A binder for this SRPBCC domain-containing protein from Maritalea has to solve a mixed chemical problem. The site is made largely of loops and strands, where hydrophobic side chains lie among acidic and basic ones. Covering the greasy parts can pay, but burying a charge without a partner is costly. All structures and binding effects described here were computed, and none was measured in a laboratory.

Target sequence: MIEPVVVDVKTKKSPIDAFEFFTKRMHDFWPMGHSICKEPRTGLVVELKLGGRWYEVCGEQECDWGRVLEFTPGERILFAWHLNAEWEFDPEVYTEVLVTFSATSDGTAVRLTHSKLERYGERAASVRQSLGAETGWPDIIGAFEKLVS

Starting design, a helical minibinder of 75 residues: NEEEEEAEIVEELLREFLEAAREWKENRGDAEARARFRAAYNAFWDRLEGSSLDFDEVSAILSSPAYQEILRLLQ

Folding the sequences together gives this model.
Amino acid sequence: MIEPVVVDVKTKKSPIDAFEFFTKRMHDFWPMGHSICKEPRTGLVVELKLGGRWYEVCGEQECDWGRVLEFTPGERILFAWHLNAEWEFDPEVYTEVLVTFSATSDGTAVRLTHSKLERYGERAASVRQSLGAETGWPDIIGAFEKLVS
Amino acid sequence: NEEEEEAEIVEELLREFLEAAREWKENRGDAEARARFRAAYNAFWDRLEGSSLDFDEVSAILSSPAYQEILRLLQ
Repeated sequence: MIEPVVVDVKTKKSPIDAFEFFTKRMHDFWPMGHSICKEPRTGLVVELKLGGRWYEVCGEQECDWGRVLEFTPGERILFAWHLNAEWEFDPEVYTEVLVTFSATSDGTAVRLTHSKLERYGERAASVRQSLGAETGWPDIIGAFEKLVS
Repeated sequence: NEEEEEAEIVEELLREFLEAAREWKENRGDAEARARFRAAYNAFWDRLEGSSLDFDEVSAILSSPAYQEILRLLQ
């Protein structure tokens, strides 16, 4: 069993505003070094509907990351993550990224949880280590925290 | 009606996706099986995304035995 990666941040934005910032401004906060494309990223898109694409735009190319499995505006969004251990899109590979938005006394607690990592098989421990490192999800969600505030 | 027709189309694509997943699982080195699996993935998801199905209908499809079997095969 592989423990999920969990990253927690807070913002003074309301849950719905934080949710909208996360889903609509993803290109603005997501560090440019976190990309699977060969060209510099010019867009990062969440198509906010069930089955919607999660993908980056890099010049003339689109590089898919996954799909929207479920969401409730202002509360949560669940993605299928289809990137393999080599950071390539592979629909055979399936893990889950859940982002929750919970009201606090003065804003919103935002939690990202990347689970099902055992589905990477023999590569699961190394992938979990990379995702959980300061240069992984903490870097990405830390950038979100800085820009949403 | 149109929603029933859309659901039937998506469900047929799901059955084709399941068949492609089974073929790929049993033929892990066959580039053609891999290509058919990836094409079936795209066909299913693109049609589901493009549909007017509501949350309950999509949830039923993603909870269906066929979709759950695909997830099991890909473990």

A script chose the substitutions. Each variant was built on the current lead, initially the starting design, and its changes were kept only if it improved on that lead.

## Variant 1: F37M

The binder's Phe37, in helix 2, rested against the target's Pro91 and Glu92. Methionine here was strongly disfavored by the calculation, which could no longer place the binder reliably. Flat aromatic rings pair well with proline, and a flexible chain probably made an inadequate substitute.

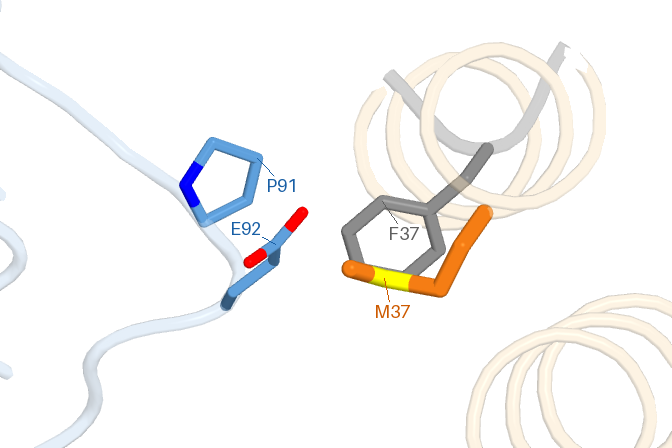
F37M beside the target's Pro91 and Glu92, with the old side chain in gray, the new one in orange and target residues in blue. Throughout, dashed lines are the polar contacts of just the one model drawn; the description keeps to bonds found in a majority of the models.

## Variant 2: Y41H+F55K

Tyr41 in helix 2 hydrogen-bonded to the target's His82 and touched Phe89 and Pro91, while Phe55 in helix 3 covered the target's Leu50 and Phe71. The variant was a far poorer predicted binder, with no dependable binding mode. Both substitutions brought more polar groups to hydrophobic surfaces, so either could have been responsible.

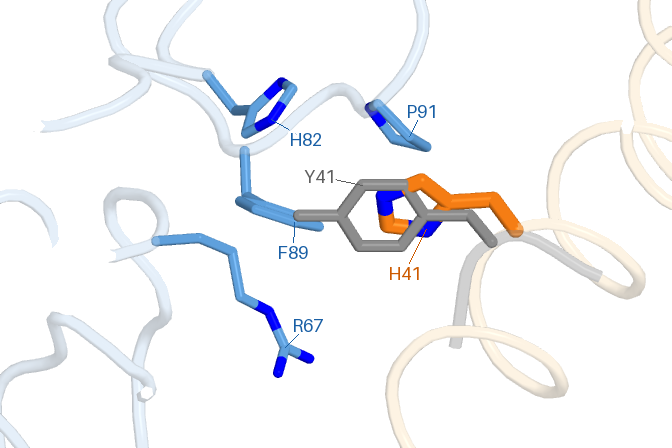
Y41H with the target's Arg67, His82, Phe89 and Pro91.

## Variant 3: R28S

Arg28, in a binder loop, formed a salt bridge with the target's Glu92. The predicted effect of serine was negative. Short and uncharged, it made no lasting contact, and the lost charge pair likely explains the decline.

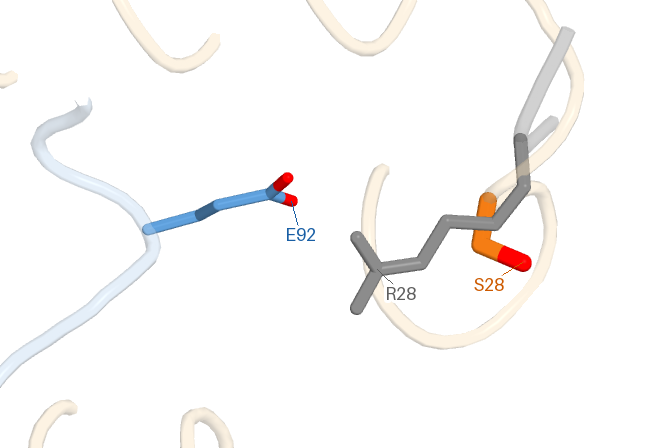
R28S near the target's Glu92.

## Variant 4: Q75W

The binder's terminal Gln75 lay against the target's Arg119. Tryptophan was predicted to be harmful. It reached the target's His82 and Tyr94, hydrogen-bonded to the Pro91 backbone and used its own backbone to bond with Arg119. Meanwhile, the target's Glu92 traded its polar links to Trp24 and Arg28 for salt bridges with Arg34 and Arg38. The rearrangement may have cost more than the new contacts supplied.

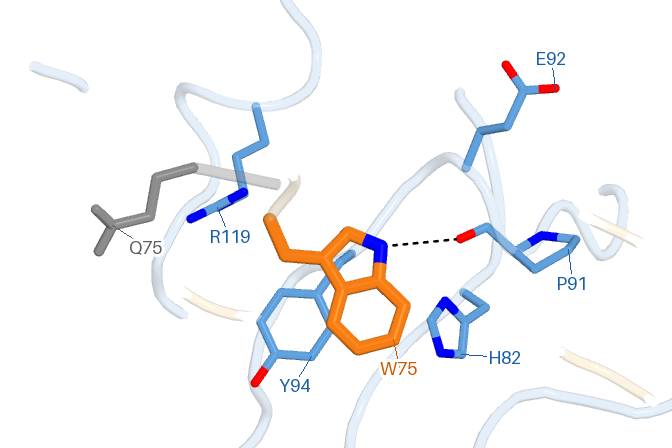
Q75W with the target's His82, Pro91, Glu92, Tyr94 and Arg119, the old binder laid onto the new pose.

## Variant 5: F55L

This substitution put leucine where Phe55 met the target's Leu50 and Phe71. The predicted effect was strongly negative, and the docking became uncertain. Hydrophobicity alone apparently fell short, perhaps because the patch needs the reach and broad face of a ring.

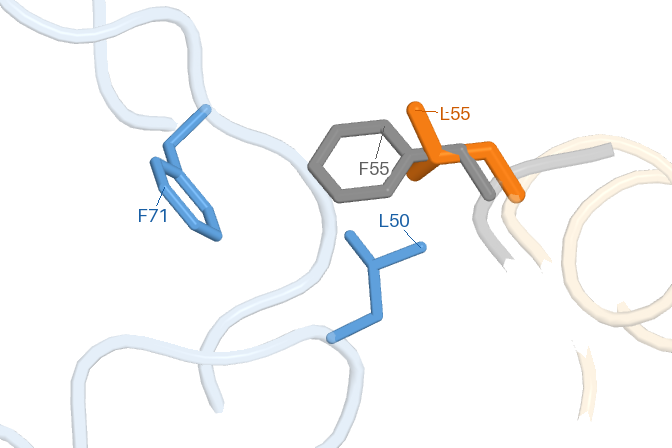
F55L beside the target's Leu50 and Phe71.

## Variant 6: W45Q

Trp45 in helix 2 lay across the target's Gly51, Arg67 and Leu69. Glutamine gave a much poorer predicted binder that could not be positioned with confidence. Glycine leaves the backbone exposed for a flat ring to cover, a job that a small polar amide probably could not do.

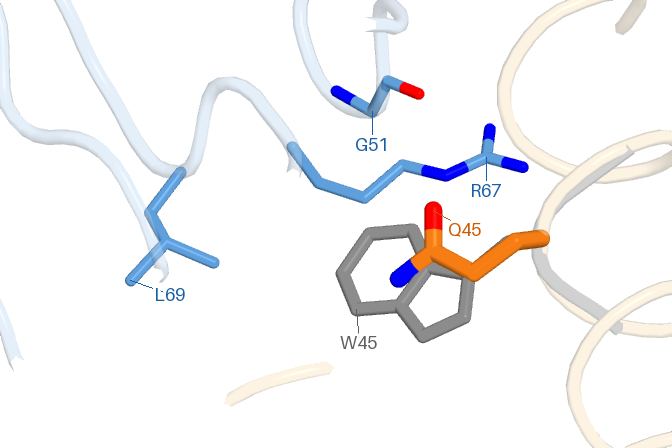
W45Q with the target's Gly51, Arg67 and Leu69, the variant laid onto the earlier design's pose.

## Variant 7: F37R

Arginine replaced the binder ring that sat on the target's Pro91 and Glu92. It was predicted to be very harmful, and no trustworthy complex emerged. Despite the acids nearby, a positive charge seemed no more able than methionine to replace the ring against proline.

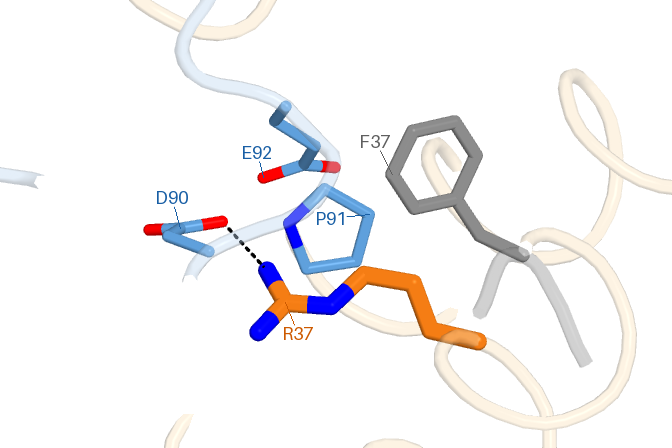
F37R near the target's Asp90, Pro91 and Glu92.

## Variant 8: E49V

Glu49 in helix 2 paired with the target's Arg67, made a backbone hydrogen bond to Lys49 and touched Gly51 and Gly52, though it also sat near the like-charged Glu47. The calculation heavily disfavored valine, leaving the binding mode unresolved. Losing the salt bridge plausibly outweighed any relief from repulsion.

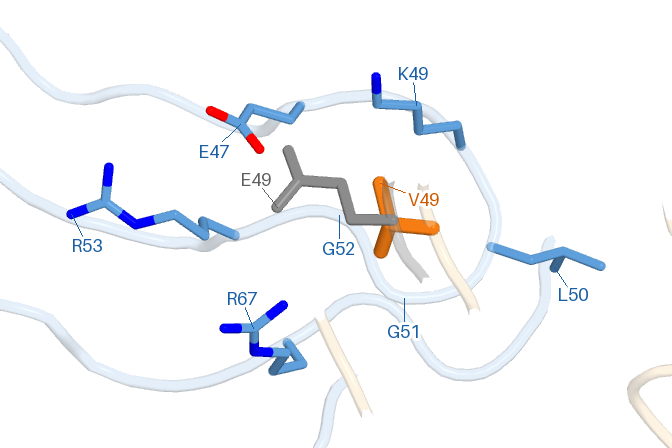
E49V among the target's Glu47, Lys49, Gly51, Gly52 and Arg67.

## Variant 9: Y41W

Tryptophan took the place of Tyr41 against the target's His82, Phe89 and Pro91. The result was a far poorer predicted binder with no credible placement. Aromatic character was preserved, so the larger double ring may simply have been too bulky.

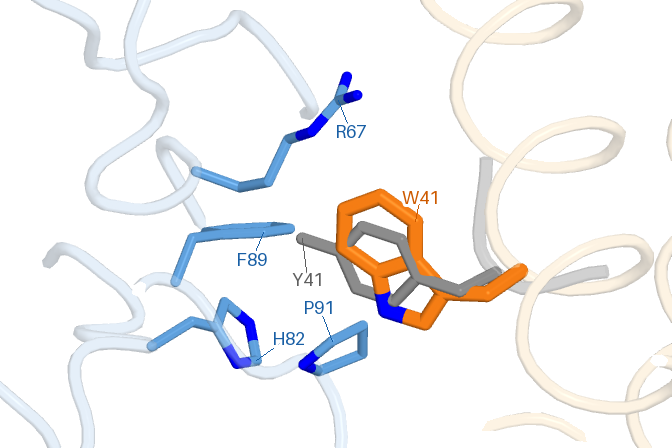
Y41W beside the target's Arg67, His82, Phe89 and Pro91.

## Variant 10: R38Q+D46E

In helix 2, Arg38 formed a salt bridge with the target's Asp90 and touched Pro91, while Asp46 paired with the target's Arg67. Together the substitutions had a negative predicted effect. Gln38 still met Pro91 but lost the charge pair, and Glu46 found no steady partner. Either loss could have mattered.

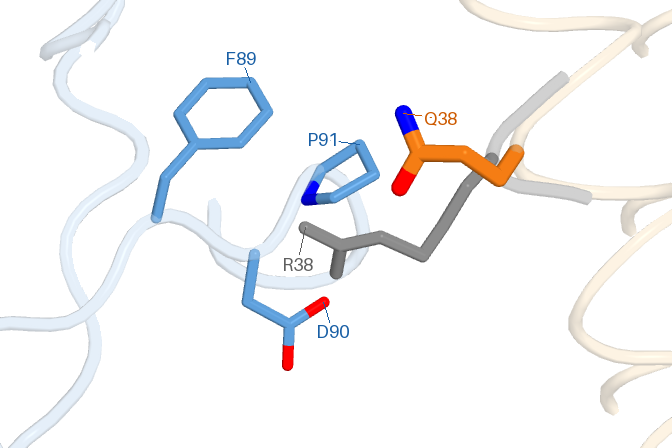
R38Q with the target's Phe89, Asp90 and Pro91.

## Variant 11: R38A

Here Arg38 alone was changed, at its contact with the target's Asp90 and Pro91. Alanine was disfavored by the calculation, and the binder's placement became doubtful. As with glutamine, removing the positive charge beside Asp90 was a likely cause.

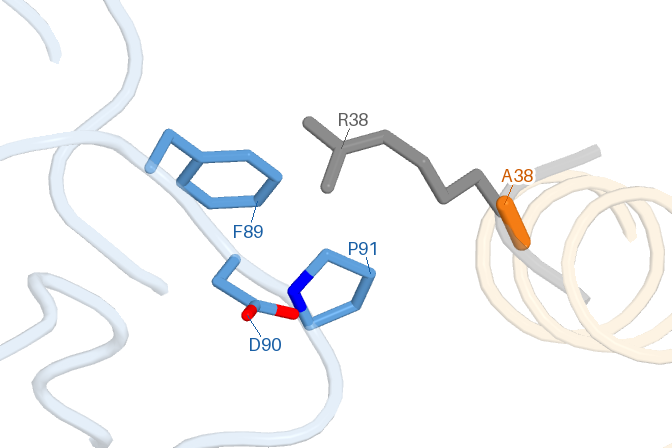
R38A with the target's Phe89, Asp90 and Pro91.

## Variant 12: W24L

Trp24 in helix 1 touched the target's Glu92 and hydrogen-bonded to it. Leucine was predicted to be helpful, and this variant became the current lead. Leu24 kept the contact without the hydrogen bond, while the binder's Arg34 gained a salt bridge to Glu92. The smaller side chain may have made room for that charged partner.

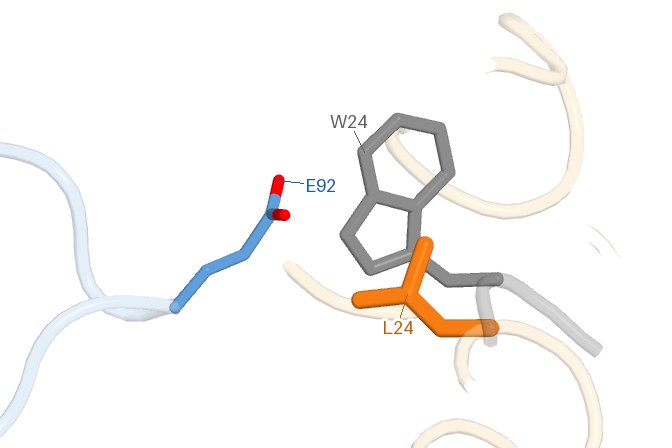
W24L beside the target's Glu92.

## Variant 13: V58Q

Val58 in helix 3 leaned on the target's Leu50. Glutamine made the design a poorer predicted binder. It still touched Leu50, so the contacts offered no clear explanation, although an amide is a less natural neighbor for leucine.

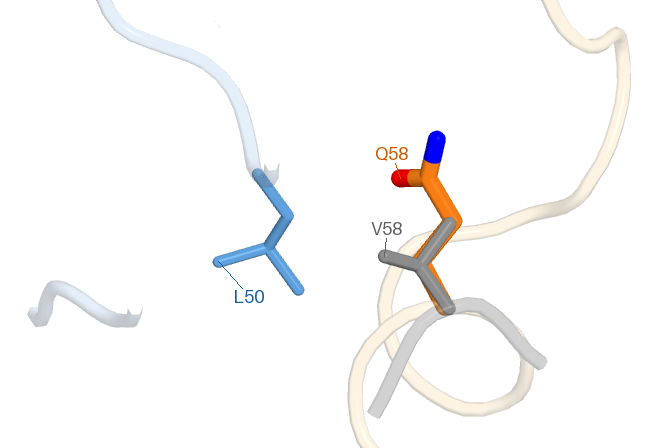
V58Q next to the target's Leu50.

## Variant 14: Y41F

This substitution removed the hydroxyl from Tyr41, the binder's hydrogen-bonding partner for the target's His82. It was predicted to be harmless but brought no gain and was not kept. Phe41 lost the bond yet still touched His82, Phe89 and Pro91, suggesting that ring size and shape mattered more than the hydroxyl.

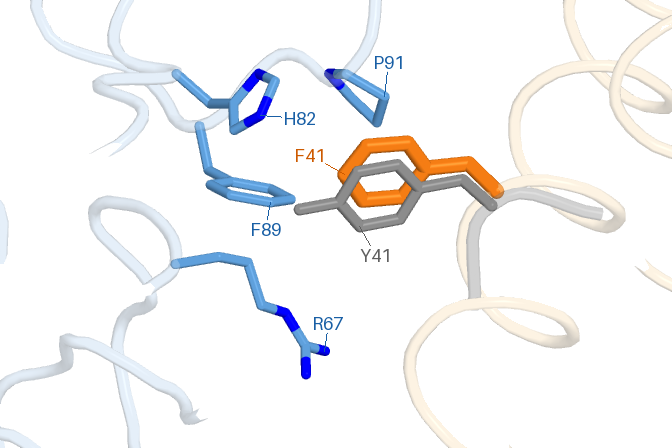
Y41F with the target's Arg67, His82, Phe89 and Pro91.

## Variant 15: E49L+F55I

In the current lead, Glu49 paired with the target's Arg67 and touched Lys49, Gly52 and Arg53, while Phe55 covered Leu50 and Phe71. The combined predicted effect was sharply negative, with no reliable docking. The shares of blame cannot be separated, but aliphatic replacements had already fared badly at each position alone.

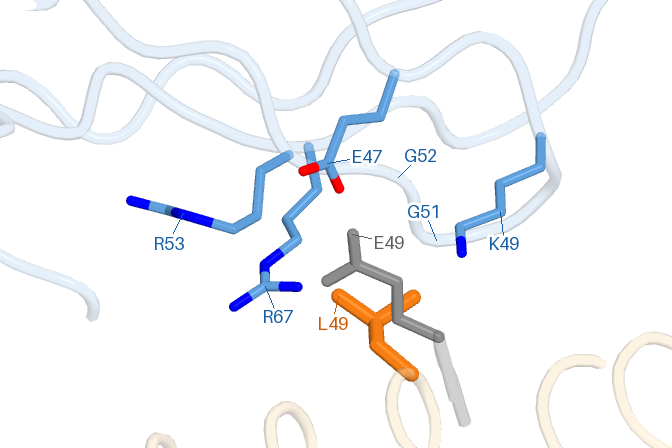
E49L among the target's Glu47, Lys49, Gly52, Arg53 and Arg67.

## Variant 16: Y67F

The binder's Tyr67, in helix 4, only grazed the target's Leu69. Phenylalanine was strongly favored by the calculation and joined Leu24 in the current lead. Phe67 settled against Leu69, the binder's Leu62 reached the target's Leu50, and Leu74 gained contact with Tyr94 and a backbone hydrogen bond to Arg119. Asp46 lost its salt bridge, and Gln75 came away from Arg119. Dropping the hydroxyl probably let the binder sit closer to this hydrophobic surface.

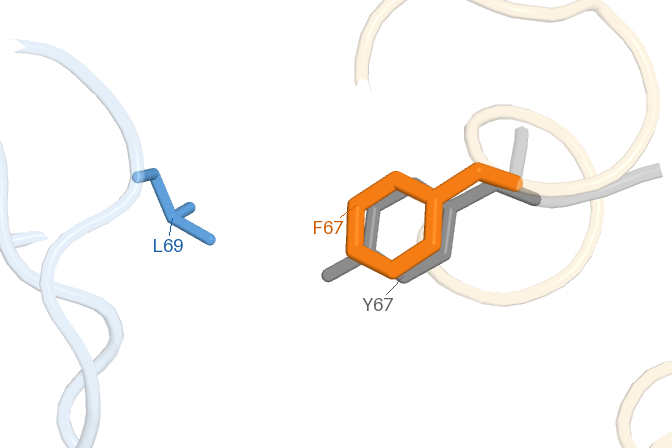
Y67F beside the target's Leu69.

## Variant 17: A33V+W45F

In helix 2, Ala33 had no regular target contact, and Trp45 now lay on the target's Gly51 and Arg67. The variant was a better predicted binder, and both substitutions were carried forward. Val33 stayed off the target, Phe45 preserved the ring's contacts, and the binder's Tyr41 gained a hydrogen bond to the target's Arg67. A smaller ring apparently sufficed, but neither substitution can be credited alone.

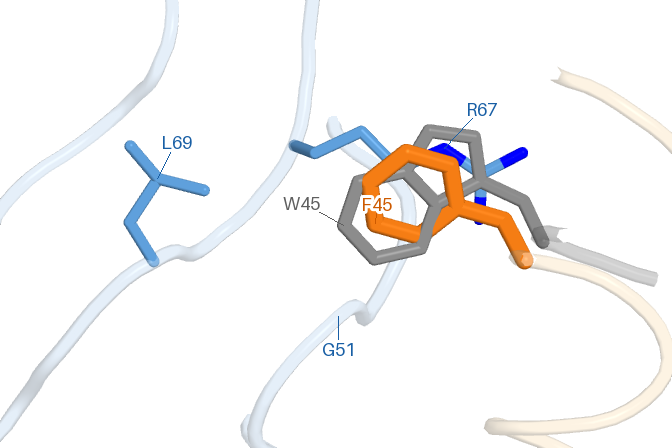
W45F with the target's Gly51, Arg67 and Leu69.

## Variant 18: V58Q

Glutamine again replaced Val58 against the target's Leu50, now in the updated lead. The predicted effect was about neutral, and valine stayed. Gln58 still touched Leu50, Leu62 gained contact with the target's Leu69 and Gln75 with Val93, and Glu49 lost its backbone bond to the target's Lys49. The cost of this substitution seemed to depend on the surrounding interface.

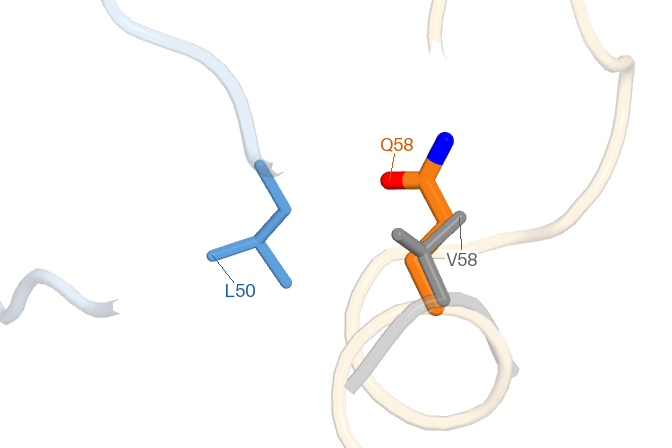
V58Q beside the target's Leu50.

## What this target wants

The best design, from variant 17, carried W24L+A33V+W45F+Y67F and was a far better predicted binder than the start, with a confidently modelled interface.

Final sequence: NEEEEEAEIVEELLREFLEAARELKENRGDAEVRARFRAAYNAFFDRLEGSSLDFDEVSAILSSPAFQEILRLLQ

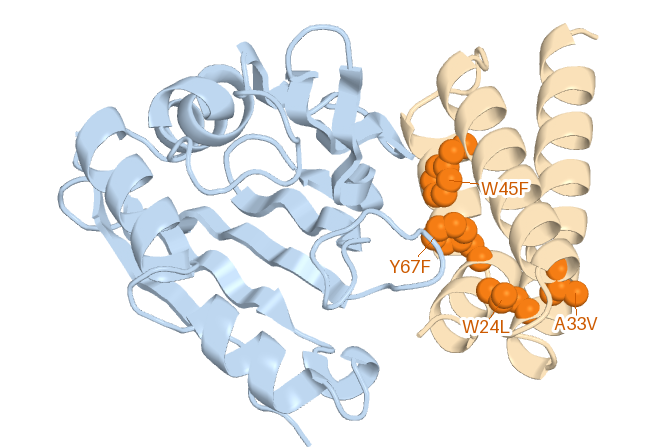
The final complex, with the target in pale blue, the binder in pale orange and side chains that differ from the start as orange spheres.

The predictions favor an aromatic core on the binder. Phe37 covers the target's Pro91, tyrosine or phenylalanine at 41 meets His82 and Phe89, a ring at 45 lies over Gly51 and Arg67, and Phe55 covers Leu50 and Phe71. Binder position 67 favors phenylalanine over tyrosine against the target's Leu69. The binder's Val58, Leu62, Leu71 and Leu74 extend the hydrophobic contact.

Around that core, the predictions favor complementary charges: the binder's Glu49 for the target's Arg67, Arg38 for Asp90, and nearby arginines such as Arg34 for Glu92, with leucine preferred to tryptophan at 24. They argue against swapping the core rings for aliphatic or polar chains, neutralizing those charges, or placing tryptophan at 41 or 75.